Fitting a minibinder to GTP cyclohydrolase 1

Our target is GTP cyclohydrolase 1, the enzyme that converts GTP into a precursor of pterin cofactors. Its site combines helices, strands and nearby loops, with nonpolar patches among charged groups.

The target sequence is: MMDKDRIEKAVREILIGIGEDPDREGLIETPKRVAEMYEEIFAGLHKNPLDDVKKFHEEHDNGMIIVKDIPVYSMCEHHLLPFIGVAHVVYIPGGNEVLGLSKLARIVDTVAKKPQLQERLCNEIADVILEAVNSKGIAVVIEAEHLCMTMRGIRKPGSKTVTSALRGLMKTDSQIRMEAISLINGRGL

We start from this 64-residue minibinder: GGASPAAFFVFLLEFMYYFWSGKRKEFEKYADEFLKEYKPNERQLIVIEKLLRWTKQYSEYKNQ

Predicted starting complex, target first:
């Protein structure tokens, strides 16, 4: 359970530390607003991403399931600044269990709602889905922009950091892996 | 030139509040007021433009 009073006090101290007046009209509500915001941003911190996942049992020929452009909104743990982008998920079900398509997006959202690194987020999504459907293979690709890099001028505006996580057949079979990558790129603009 | 580091840090806190709350129009209004008061430098303007775009994208996503 989040300690909002403690967060509120900490934000006030940050404002003082940067040389601002936390009692001025424009800032008087800022500590409370940040504490409220953190409740939403970190709502996944103590959640099991599988708690609300409904599985379906249907006959499946072990084909590849591809879901592209799943929104990613997360916070980088290095500076507590956001990164945003998309995740592409490709998996081969291990049996007759498949995820509902909206549940993939919910898994991504839950795992993203805590202090994160893009690479760790990518691997955690892959591992959650692997457990959920006992997958024969999974590929997760995340493309994201990081606010901290834009502010520091390290990268061109709009540049994306790309990470991937591969499991099972996606890791061991180059034809399966290349097919997944081809479909991800072929639907892109 | 530009907004001081303290002023811009406060802007980023307000951005995060409006962004995660899905309050696109409120952020747009706040950003317009900030531009009038502080006259951000070129790098700060690039960041502000990105944050306006991000807020539009997230607001549309959250309201679906």

The binder meets the site with its first and third helices. Every structure and outcome here is computed, and none is measured. Each design is made from, and compared with, the best so far, which we call the reference.

We begin with M16Q, and the modelled interface improves greatly. In the binder's first helix, Met16 lies against the target's Met37 and Met75. Glutamine keeps Met37 and trades Met75 for Pro82, which the binder's Trp20 now reaches too. A side chain of similar length with a polar tip may suit this spot, where target backbone is close by. This becomes the reference.

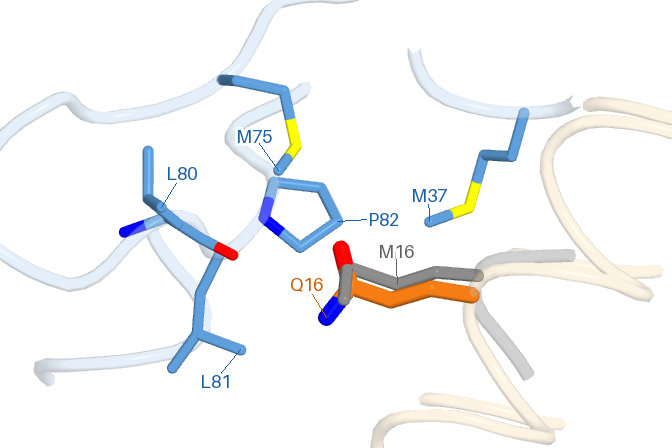
M16Q near the target's Met37, Met75 and Pro82, with the old side chain gray, the new one orange and target residues blue. Dashes in these pictures mark polar contacts in a single prediction; the text goes by what most predictions agree on, which may be fewer bonds.

With W20F+R53E, the modelled interface deteriorates sharply. The binder's Trp20 spans the target's Met37, Ile41, Tyr73, Ser74, Met75 and Pro82, and the smaller phenylalanine loses the stretch from Tyr73 to Met75. On the third helix, reversing the charge of Arg53 removes its salt bridge to the target's Glu145, although the binder's Lys50 forms one instead. Either loss could be responsible.

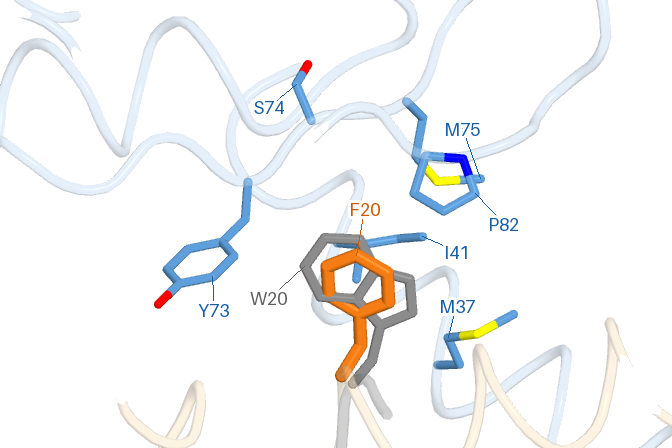
W20F among the target's Met37, Ile41, Tyr73, Met75 and Pro82.

Next comes L13K+F19A, and the modelled interface deteriorates badly. In the reference, Leu13 only grazes the target's Leu15, Thr30 and Val34, while Phe19 rests against its Tyr73 and Pro82. The swaps put a charge in mostly nonpolar surroundings and remove a ring. The binder can no longer be placed reliably, so we have no new contacts to read.

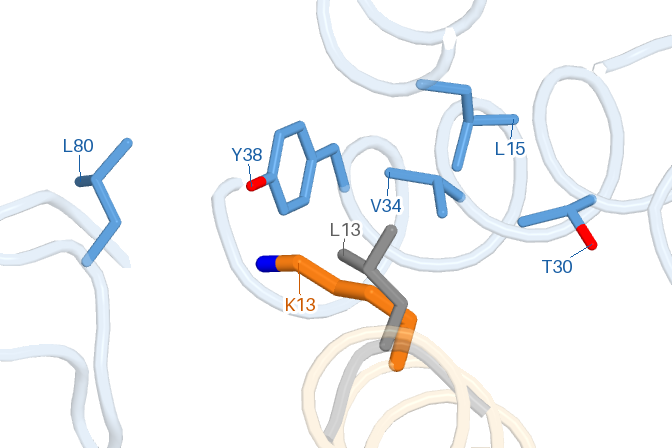
L13K near the target's Leu15, Thr30 and Val34.

F19Y+Y61W also makes the modelled interface deteriorate greatly. Phe19 gains a hydroxyl, and Tyr61, which lies on the target's Pro71 and Tyr73, becomes bulkier. Both remain aromatic, yet the binder's placement is again uncertain. Crowding around Tyr73 is possible, but we cannot see it.

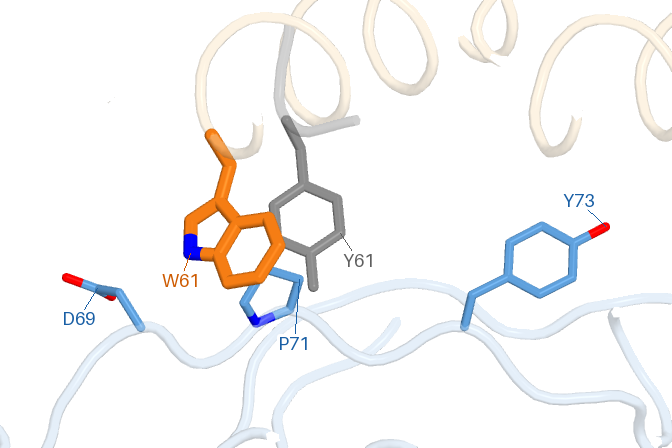
Y61W beside the target's Asp69, Pro71 and Tyr73.

Under Q16S+K50T, the modelled interface deteriorates markedly. Serine at 16 keeps the target's Met37 but loses Pro82. Lys50 touches the target's Glu145 and hydrogen-bonds to Thr150, whereas threonine just brushes them. The binder's Trp20 also slips away from Ser74 and Met75. Both new side chains may simply be too short.

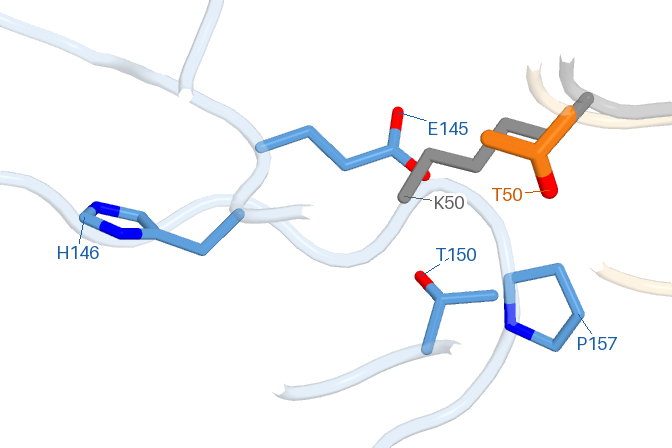
K50T near the target's Glu145, Thr150 and Pro157.

Now P40V+K50E, where the modelled interface improves. Position 40, in a binder loop, has no lasting target contact with either residue. Glu50 gives up the hydrogen bond to Thr150, but meets the target's Pro157 and hydrogen-bonds to the backbone of Gly158. That grip on the target's loop may outweigh the like charge of nearby Glu145, though the valine could contribute too. Both swaps enter the reference.

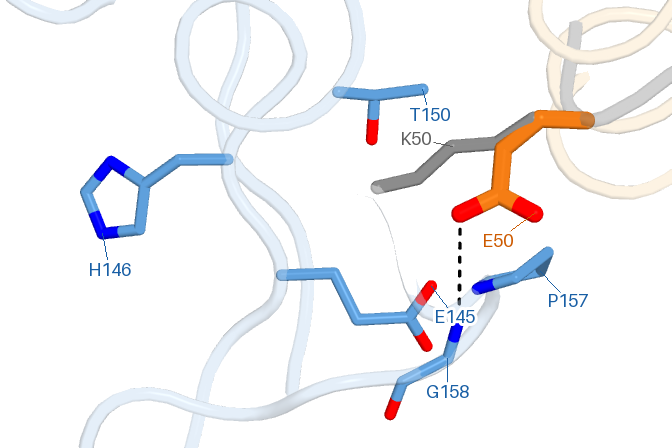
K50E with the target's Glu145, Thr150, Pro157 and Gly158.

R24L follows, and the modelled interface deteriorates. This position in the binder's second helix holds no regular contact with the target before or after, so the contacts offer no explanation.

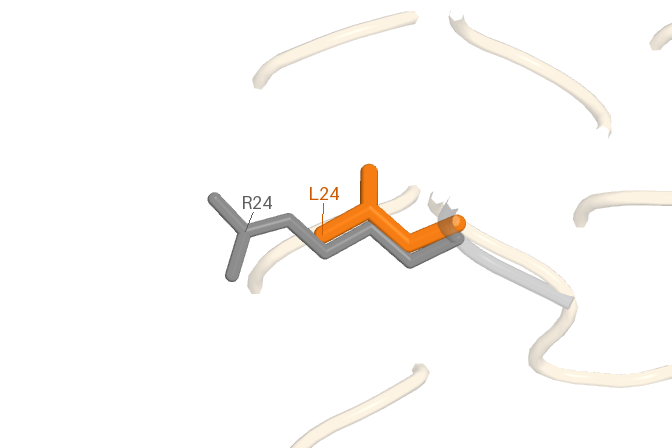
R24L, with no target residue close enough to be drawn.

With K62M alone, the modelled interface deteriorates steeply. Lys62, at the end of the third helix, forms a salt bridge with the target's Glu40. Methionine has similar reach but no charge, and hardly meets it. This suggests that the charge pair matters.

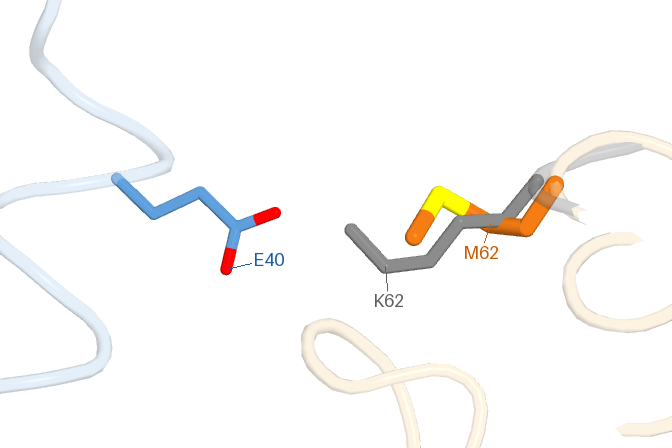
K62M opposite the target's Glu40.

For L12F, the modelled interface deteriorates greatly as well. Both leucine and phenylalanine lie against the target's Met151. Elsewhere, the binder's Val47 loses Thr150, while a few contacts appear, including a hydrogen bond from its Arg43 to the backbone of Arg152. The ring may be too bulky here, but the contacts do not settle it.

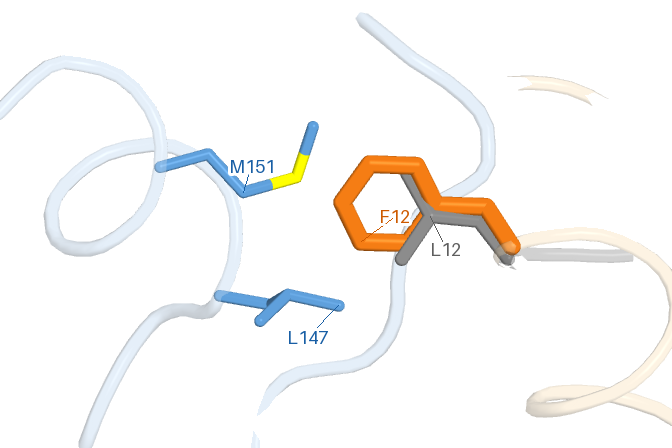
L12F beside the target's Leu147 and Met151.

E14H makes the modelled interface deteriorate sharply. The binder's Glu14 hydrogen-bonds to the target's Thr30 and forms a salt bridge with Arg33. Histidine still touches Thr30 but makes neither bond, and Trp20 loses Ser74 and Met75. The negative charge probably helps hold the first helix in position.

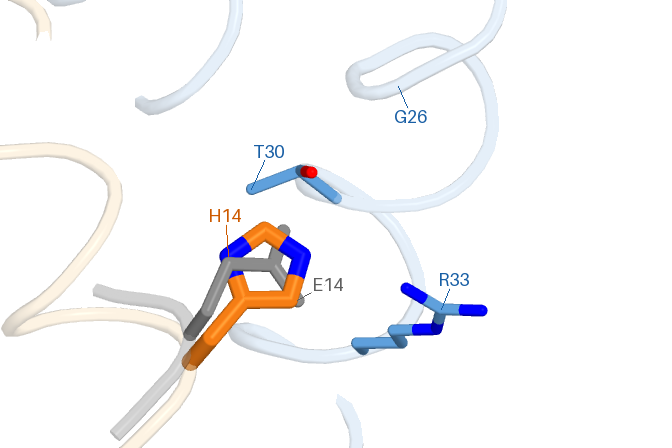
H14 of the E14H swap near the target's Gly26, Thr30 and Arg33.

With N41S+L51A, the modelled interface improves. Loop position 41 stays clear of the target, and shrinking Leu51 gives up its contact with the target's Leu147. However, the binder's Phe15 now reaches Leu147, Ala6 meets Ile18, and Gln16 hydrogen-bonds to the backbone of Leu80. Less bulk may let the first helix settle, though we cannot separate the two swaps. We carry both forward.

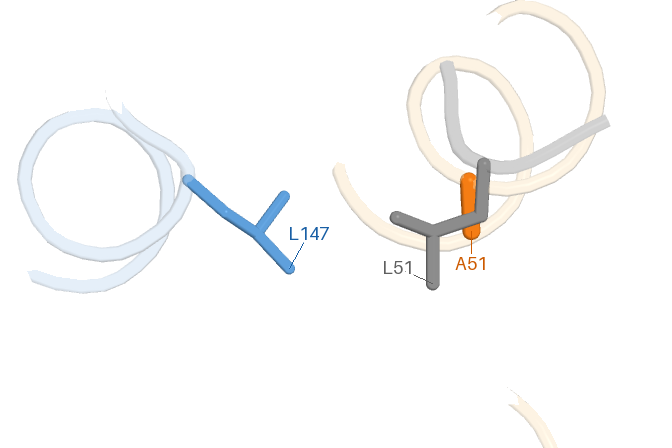
L51A next to the target's Leu147.

On W20L+V47F, the modelled interface deteriorates heavily. Leucine replaces the broad ring of Trp20, and a ring replaces the compact Val47, which sits against the target's Thr150 and Met151. No dependable binding position emerges. One patch may be underfilled and the other overfilled.

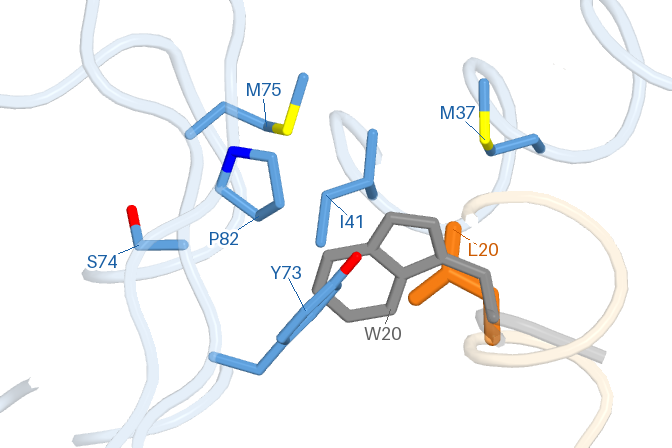
W20L among the target's Met37, Ile41, Tyr73, Met75 and Pro82.

Then W54I, and the modelled interface deteriorates by a wide margin. The binder's Trp54 covers the target's Pro82 to Ile84 and Glu145 to Leu147, and hydrogen-bonds to Glu145. Isoleucine keeps only Ile84, and Glu50 loses its bond to Gly158. Being nonpolar is apparently not enough, since the indole supplies both breadth and a hydrogen-bond donor.

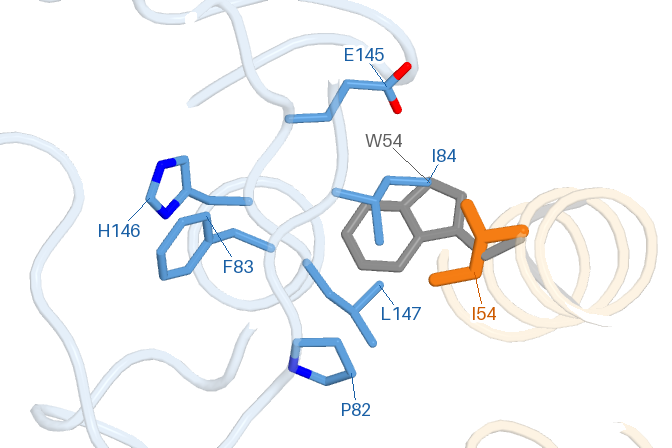
W54I over the target's Pro82, Ile84, Glu145 and Leu147.

E14P+Y61L causes the modelled interface to deteriorate severely. Proline removes the salt bridge to the target's Arg33 and is likely to distort the binder's first helix. Leu61 keeps tyrosine's contacts with Pro71 and Tyr73. The histidine result makes position 14 the likelier culprit, without clearing the leucine.

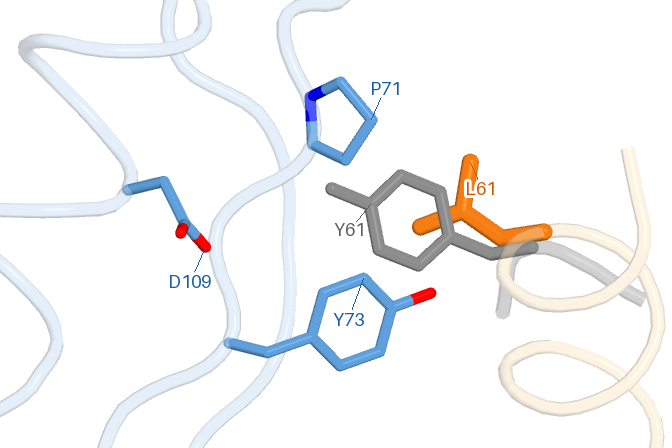
Y61L beside the target's Pro71, Tyr73 and Asp109.

With E50R+K62S, the modelled interface deteriorates greatly. Arg50 leaves the target's Pro157 and Gly158 for Leu147 and a hydrogen bond to Thr150. Ser62 loses the salt bridge to Glu40, and the binder's Gln16 and Gln57 lose their hydrogen bonds to Leu80 and Tyr73. Removing Lys62 is already costly on its own, so the arginine's share is unclear.

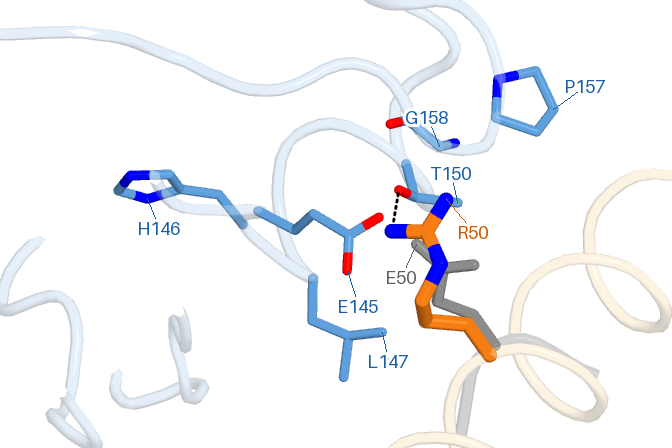
E50R near the target's Leu147, Thr150, Pro157 and Gly158.

The best design overall carries M16Q+P40V+N41S+K50E+L51A. Its modelled interface is confidently placed and greatly improved over the start.

Its sequence is: GGASPAAFFVFLLEFQYYFWSGKRKEFEKYADEFLKEYKVSERQLIVIEEALRWTKQYSEYKNQ

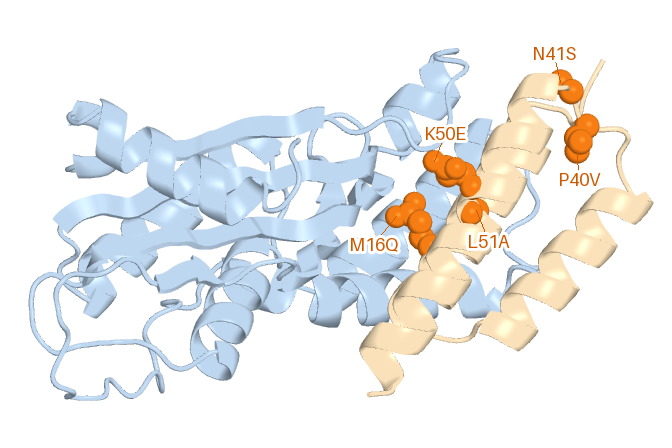
The final complex, with the target pale blue, the binder pale orange and side chains that differ from the start as orange spheres.

So what does this target want? The predictions favor tryptophan at binder position 54, across the strands bearing Pro82 and Glu145. They also favor keeping Trp20 between Met37 and Tyr73, although it is only ever swapped alongside another residue. Glutamine is preferred to methionine at 16, where it can reach the target's backbone. The target's Arg33 calls for an acid at 14, and its Glu40 for a positive charge at 62.

More tentatively, from paired swaps, the predictions favor Glu50 toward the Gly158 loop and a small residue at 51, together with Val40 and Ser41, and keeping Leu13, Phe19, Val47, Arg53 and Tyr61. They argue against shrinking the tryptophans, breaking the salt bridges, adding a ring at 12 beside Met151, or assuming that a residue away from the interface, such as Arg24, is free to change.